The target is a uracil-DNA glycosylase-like domain-containing protein from Alphaproteobacteria.

Target sequence: MIVQGFDPIADSDARILILGSMPGIASLEANQYYGHPRNAFWRIMGDVYGAGLKRPYAERTTILKEQGVAVWDVLKLCHREGSLDSNIKDEVPNDFERFFAHHPHIQRVVLNGGKASSSFERYVAPVFQELVVRSAPSTSPAYAAIRYEAKCERWRDALTAV

Starting minibinder sequence: MREVLKMVYEAKSKQEIIDILVEYLSDDDLYLMIEVGKYDGDLEDLSASGLRKMFENFVEWKERQENQ

The predicted pose of the binder on its target:
Amino acid sequence: MIVQGFDPIADSDARILILGSMPGIASLEANQYYGHPRNAFWRIMGDVYGAGLKRPYAERTTILKEQGVAVWDVLKLCHREGSLDSNIKDEVPNDFERFFAHHPHIQRVVLNGGKASSSFERYVAPVFQELVVRSAPSTSPAYAAIRYEAKCERWRDALTAV
Amino acid sequence: MREVLKMVYEAKSKQEIIDILVEYLSDDDLYLMIEVGKYDGDLEDLSASGLRKMFENFVEWKERQENQ
């Protein structure tokens, strides 16, 4: 299946960019970032920013933008078999040169999971030396190596630590 | 658990197996399956046969615990 990623959630004043690799099937069906009900992303955004699942999606995205947080994915297009990051093929990255030109205040990138990290390193990192880049454990429910509390702490550190 | 194991055996792809496990196992059971299987990676890094074997072993392990 050919998958096209979502437009970014971002205001021009964004300071932090959170990147995944590509939307999974549940996100595509919901037309929302991290739409699978068991994906930890929005629970973490609730604990860190108050942008959690008790609120409608539009309110969550508004709160993130007010906090200076942008959300996007590394890949623009790919061939994907289901929701797994290991099934992503034939990748076309997003235009990060243009994106950073329109969002000049971004100082920090937080990478959601291993595929986002490797894709960022391959397609993006060579050109952007002034950014703080941190990896965070995947919010996918398939990532069961660590429990939520530890996952959330790792995310909070990635979003805030120097 | 035996009904979920049947679904896992009937699944045609790694993707279907993971979707089944995520849907039908609690977060605690997912963590416990990883722990019991002595695996510390992501489910998506396993093959379909590896996933079937891990879950089968977990179901057998859990049944033994319930019979003690």
């Amino acid at each position: 299946m050919i998958v096209q990623g979502f437009d970014p959630i971002a205001d021009s004043d964004a300071r932090i960019l959170i990147l995944g690799s590509m939307p999974g099937i549940a996100s595509l069906e919901a037309n929302q970032y991290y739409g699978h009900p068991r994906n930890a992303f929005w629970r973490i955004m609730g604990d860190v920013y108050g942008a959690g699942l008790k609120r409608p999606y539009a309110e969550r995205t508004t709160i993130l933008k007010e906090q200076g947080v942008a959300v996007w994915d590394v890949l623009k297009l790919c061939h994907r078999e289901g929701s797994l990051d290991s099934n992503i093929k034939d990748e076309v990255p997003n235009d990060f040169e243009r994106f950073f030109a329109h969002h000049p205040h971004i100082q920090r990138v937080v990478l959601n999971g291993g595929k986002a990290s490797s894709s960022f390193e391959r397609y993006v990192a060579p050109v952007f030396q002034e950014l703080v880049v941190r990896s965070a454990p995947s919010t996918s429910p398939a990532y069961a190596a660590i429990r939520y509390e530890a996952k959330c702490e790792r995310w909070r550190d990635a979003l805030t630590a120097v | 658990m035996r009904e979920v194991l049947k679904m896992v055996y009937e699944a045609k792809s790694k993707q279907e197996i993971i979707d089944i496990l995520v849907e039908y196992l609690s977060d605690d059971d997912l963590y416990l399956m990883i722990e019991v299987g002595k695996y510390d990676g992501d489910l998506e890094d396993l093959s379909a046969s590896g996933l079937r074997k891990m879950f089968e072993n977990f179901v057998e392990w859990k049944e033994r615990q319930e019979n003690q």

All structures here, and all verdicts on whether binding rises, falls or holds, are computed rather than measured.

Does D28E leave the binder holding the target better or worse than the starting design? Far better, by prediction. The start has no reliably placed binding pose, whereas the mutant's Glu28, in helix 3, forms a salt bridge with target Arg147. Glutamate carries the same charge as aspartate on a longer arm, and that reach may be what helps. This mutant becomes the reference, the best design so far and the one on which the next replacement is made.

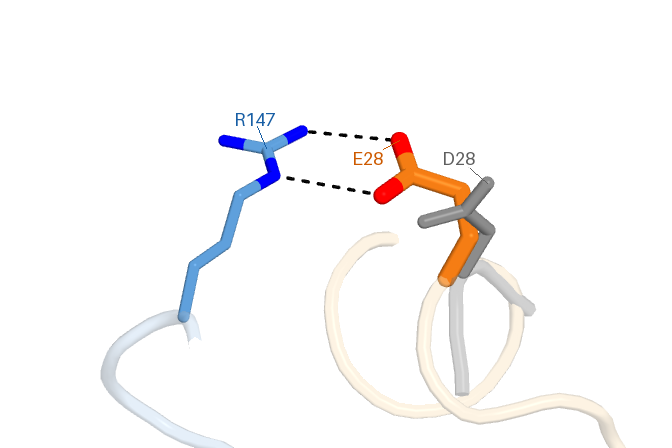
D28E beside target Arg147, with the old side chain in gray, the new one in orange and the target in blue. These views use one predicted model apiece and draw its polar contacts as dashes; the text counts only contacts that most of the models share.

Would E35K loosen the binder's grip? No, its predicted grip tightens greatly. Neither Glu35 nor Lys35, in helix 3, keeps a lasting contact with the target, so contacts do not explain the gain. One possibility is that a positive charge eases repulsion within this acidic binder. E35K joins D28E in the reference.

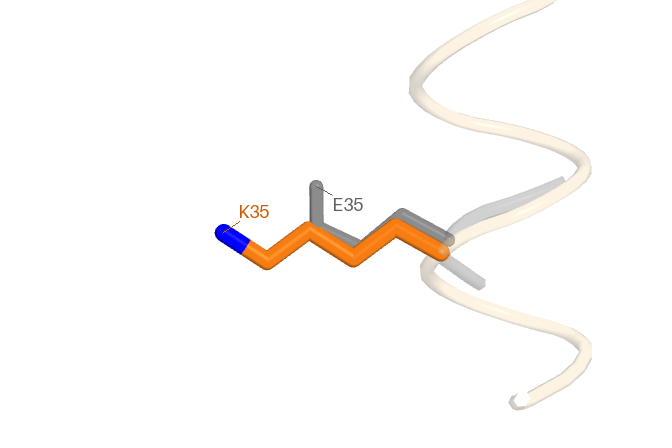
E35K, with no target residue near enough to draw.

How does I34Q compare with the reference in affinity? The two are predicted to match closely. Ile34, in the binder's helix 3, rests against target Ala144 and Ala145. Glutamine gives up Ala145 but stays against Ala144 and hydrogen bonds to its backbone, perhaps an even trade. The reference keeps Ile34.

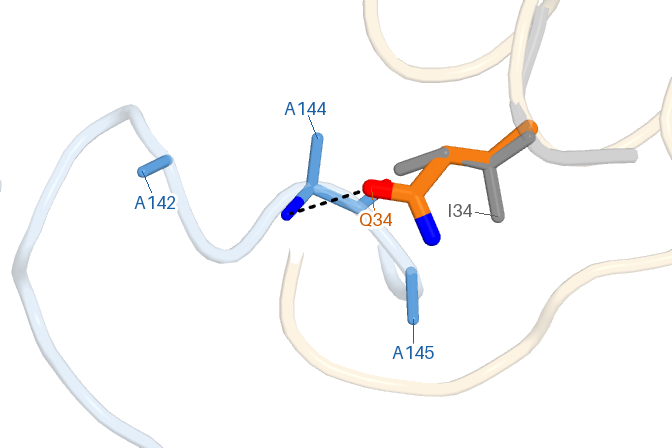
I34Q with target Ala142, Ala144 and Ala145.

Is binding better or worse with I34M? Neither, as modelled binding looks about equal. Methionine lies against target Ala144 and Ala145 just as isoleucine does, so one hydrophobic side chain seems to stand in for the other. The reference is unchanged.

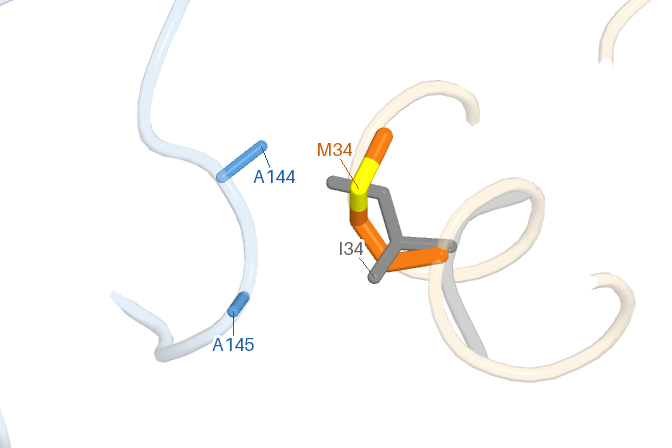
I34M with target Ala144 and Ala145.

Would the binder lose its hold with V22L? No, its predicted hold stays about the same. Val22, in binder helix 2, touches target Arg38 and Pro141 and hydrogen bonds to Arg38 through its own backbone. Leucine keeps that bond and the Pro141 contact, and losing the packing against Arg38 appears to cost little. Val22 stays.

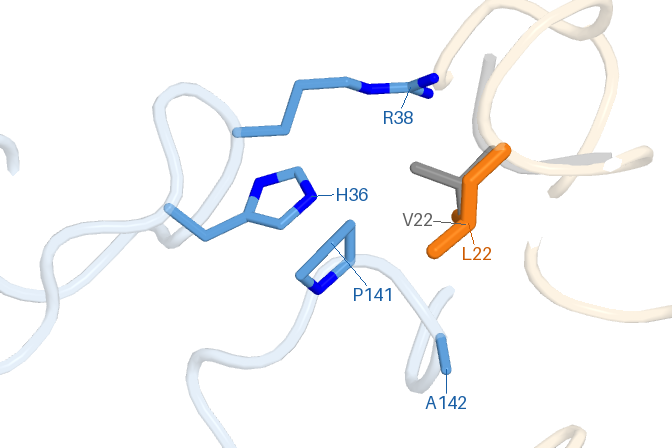
V22L with target His36, Arg38, Pro141 and Ala142.

How does E44L measure up to the reference? It falls short in predicted affinity. Glu44, in a binder loop, sits against target Leu84 and Asp85 and hydrogen bonds to the backbone of Asp85 and Ser86. Leucine makes no persistent contact, and binder Gln15 also loses its bond to the backbone of target Ser83. The glutamate's bonds probably outweigh its repulsion from nearby Asp85, and it is retained.

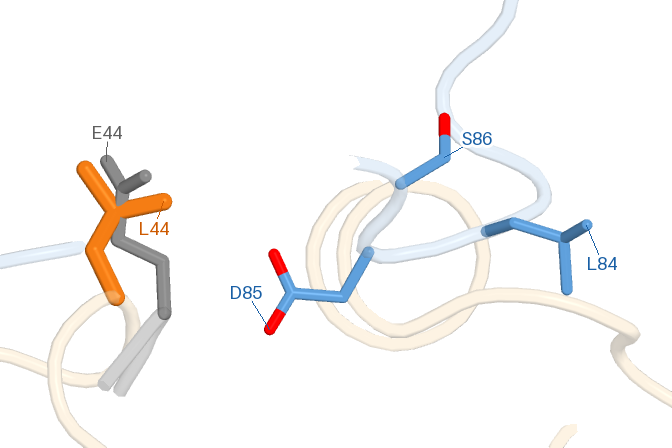
E44L with target Leu84, Asp85 and Ser86.

Does L43V strengthen or weaken binding? It weakens it, according to the prediction. Both side chains at this binder loop position touch target Ala142, but only Leu43 makes a backbone-to-backbone hydrogen bond with it. Valine branches close to the main chain and may shift the loop out of line. Despite a new contact between binder Val22 and target Ala142, the replacement is set aside.

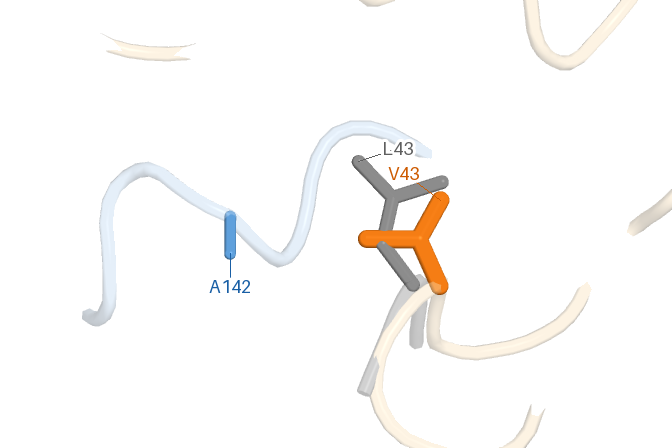
L43V with target Ala142.

If I34W were made, would the grip slacken? Yes, it is expected to. Tryptophan adds target Ala142 and Tyr143 to the Ala144 and Ala145 that isoleucine touches, while binder Val22 stops packing against target Arg38. The bulky ring may nudge the binder out of position even as it touches more of the target. Ile34 remains.

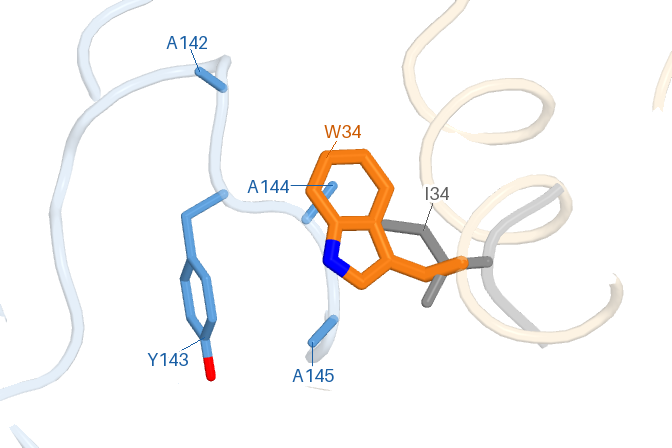
I34W with target Ala142, Tyr143, Ala144 and Ala145.

Where does K14S stand against the reference? About level in computed affinity. Lys14, in binder helix 2, leans on target Leu84 and hydrogen bonds to Ser86. Serine does neither, and binder Gln15 loses its bond to the backbone of target Ser83. These contacts appear dispensable, but with nothing gained, Lys14 stays.

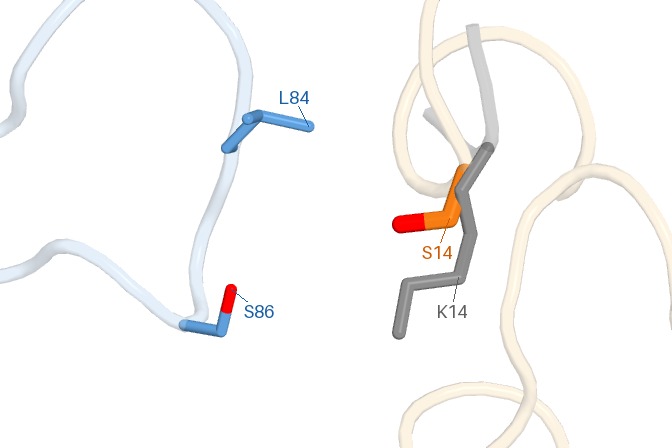
K14S with target Leu84 and Ser86.

Does Q15E help or hurt binding? Neither, as far as the prediction shows. Both residues, in binder helix 2, lie along target Gly82, Ser83 and Leu84 and hydrogen bond to the Ser83 backbone. Glutamate trades glutamine's bond to the Leu84 backbone for one to the Ser83 side chain, which may compensate. The reference keeps Gln15.

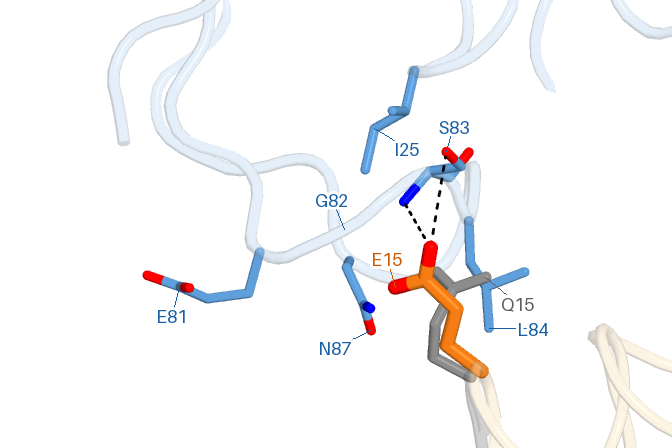
Q15E with the target residues around Gly82, Ser83 and Leu84.

Would Y31R cost the binder any grip? Yes, a great deal in the model. Tyr31, in binder helix 3, spreads across target Ala145, Ile146 and Arg147. Arginine touches only Arg147, bringing two positive charges together. Lost packing and repulsion probably both count, and a new contact from binder Leu30 to target Ala144 does not make up the loss. Tyr31 is kept.

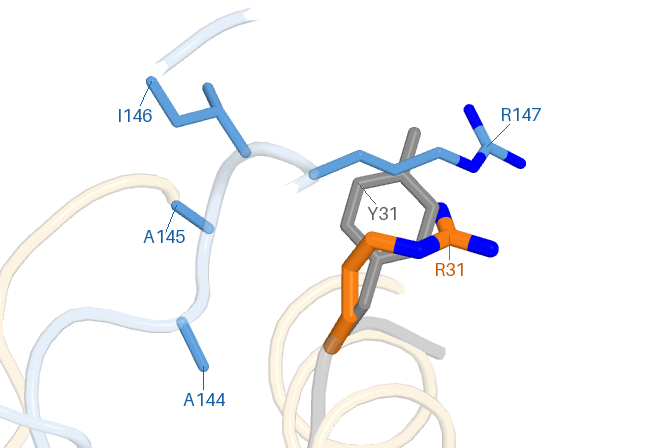
Y31R with target Ala144, Ala145, Ile146 and Arg147.

How does the affinity of E44F compare? It is predicted to fall below the reference. Phenylalanine finds no stable contact and cannot make glutamate's hydrogen bonds to the backbone of target Asp85 and Ser86. Binder Lys14 and Val22 also stop packing against target Leu84 and Arg38, respectively. As with leucine, the likely problem is a nonpolar group at a polar site, and Glu44 stays.

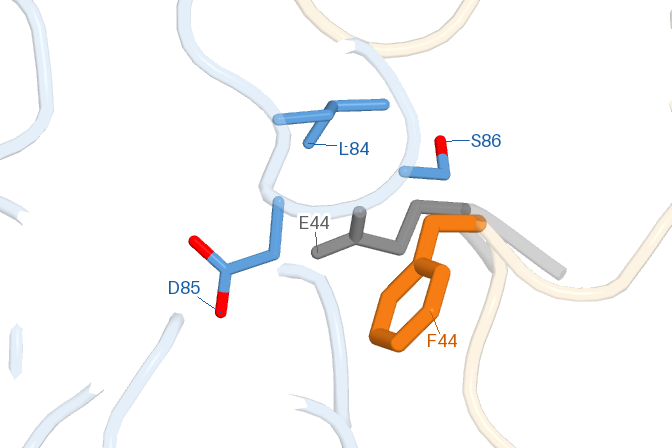
E44F with target Leu84, Asp85 and Ser86.

Is the binder better or worse off with D19E? Neither, with predicted binding about equal. Aspartate and glutamate alike lack a consistent target contact at this helix 2 position. Binder Gln15 stops packing against target Ser83, apparently at little cost. The replacement is not carried forward.

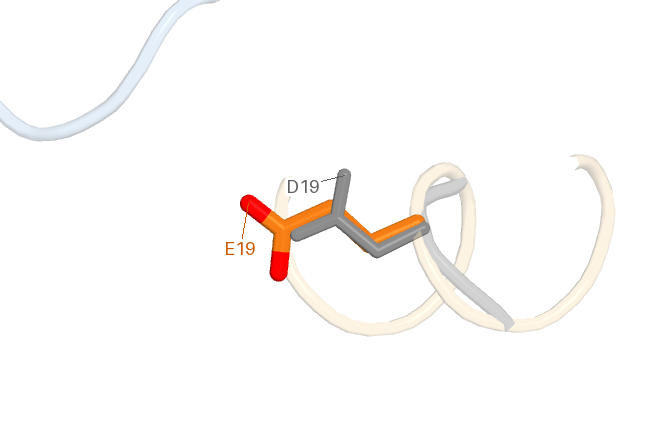
D19E, with no target residue close enough to show.

Would V22H loosen the hold on the target? Yes, the modelled hold loosens sharply. Histidine keeps the backbone bond to target Arg38 and the Pro141 contact, adds a bond to the Pro141 backbone, and touches target Ala142, as binder Asp42 now does too. Packing against Arg38 is lost, but leucine loses it harmlessly, so the contacts do not explain the drop. The polar ring may simply fit poorly, and Val22 remains.

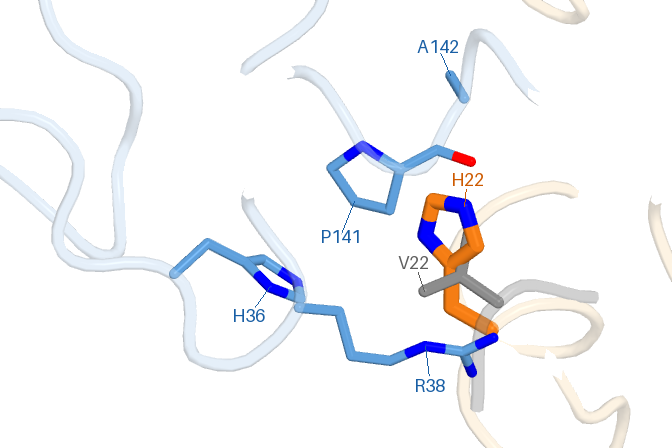
V22H with target His36, Arg38, Pro141 and Ala142.

How does I34V fare against the reference? It comes out ahead in predicted affinity. Valine touches only target Ala144, where isoleucine also reaches Ala145. Dropping Ala145 is unlikely to be the whole reason, since glutamine does so without benefit. Perhaps the shorter side chain lets helix 3 settle more comfortably against the target loop. I34V joins D28E and E35K in the reference.

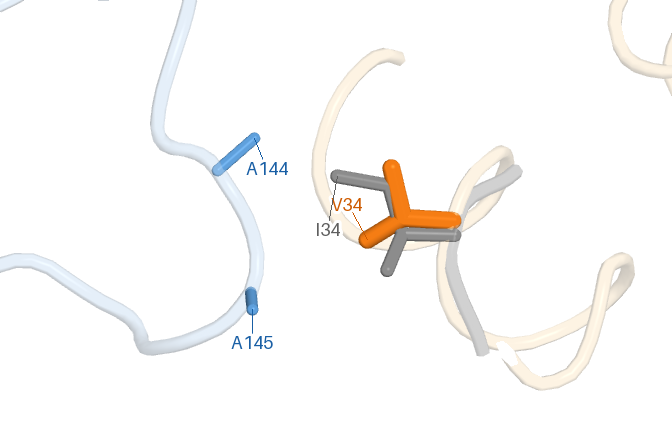
I34V with target Ala144 and Ala145.

Does Y31Q leave binding better or worse? Far worse, by prediction. Glutamine keeps tyrosine's contact with target Arg147 but loses Ala145 and Ile146. Binder Glu28 also loses its salt bridge to Arg147, and binder Lys35 loses a hydrogen bond to the Ala145 backbone that it makes in the current reference. Since a neutral replacement also does so poorly, the tyrosine ring itself probably matters. The reference stands.

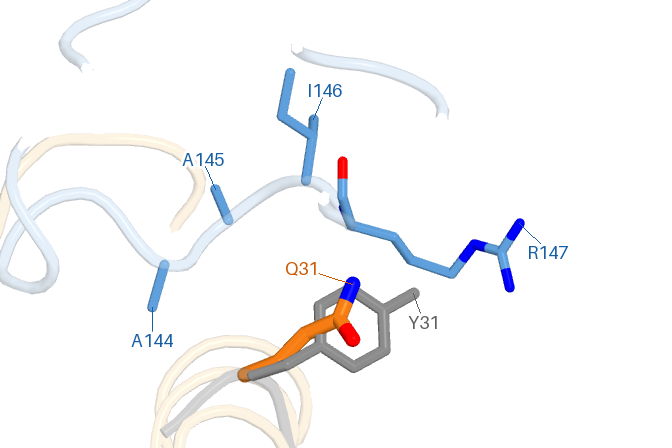
Y31Q with target Ala144, Ala145, Ile146 and Arg147.

The best design overall is D28E/I34V/E35K, which has a confidently modelled interface and is predicted to bind far better than the start.

Its sequence: MREVLKMVYEAKSKQEIIDILVEYLSDEDLYLMVKVGKYDGDLEDLSASGLRKMFENFVEWKERQENQ

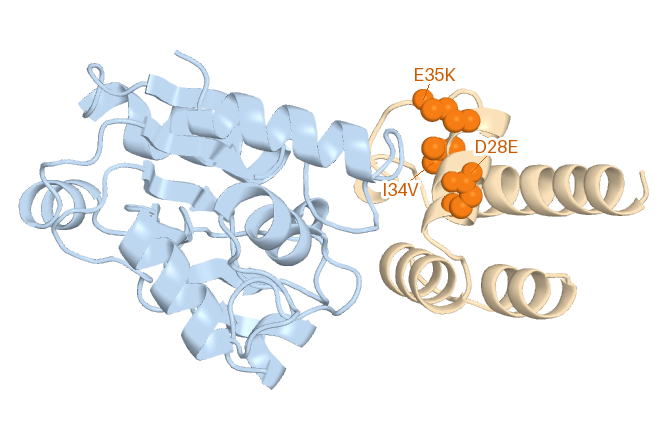
The whole final complex, with the target in pale blue, the binder in pale orange and the D28E/I34V/E35K side chains as orange spheres.

Against this target, the predictions favor a binder whose helix 3 fits the target loop from Ala144 to Arg147. That means glutamate at binder position 28 to reach Arg147, tyrosine at 31 to lie across the loop, and a small hydrophobic valine at 34. Lysine is strongly preferred to glutamate at 35, though the reason is uncertain.

Elsewhere, they favor binder Leu43, with its backbone bond to target Ala142, and binder Glu44, which accepts hydrogen bonds from the backbone of target Asp85 and Ser86. Valine or leucine suits binder position 22, beside target Pro141 and Arg38, and that arginine also forms a salt bridge with binder Asp27. Binder positions 14, 15 and 19 each tolerate the one replacement tried.

The choices to avoid most, by these predictions, are arginine or glutamine at binder position 31 and histidine at 22, followed by tryptophan at 34, valine at 43 and hydrophobic side chains at 44.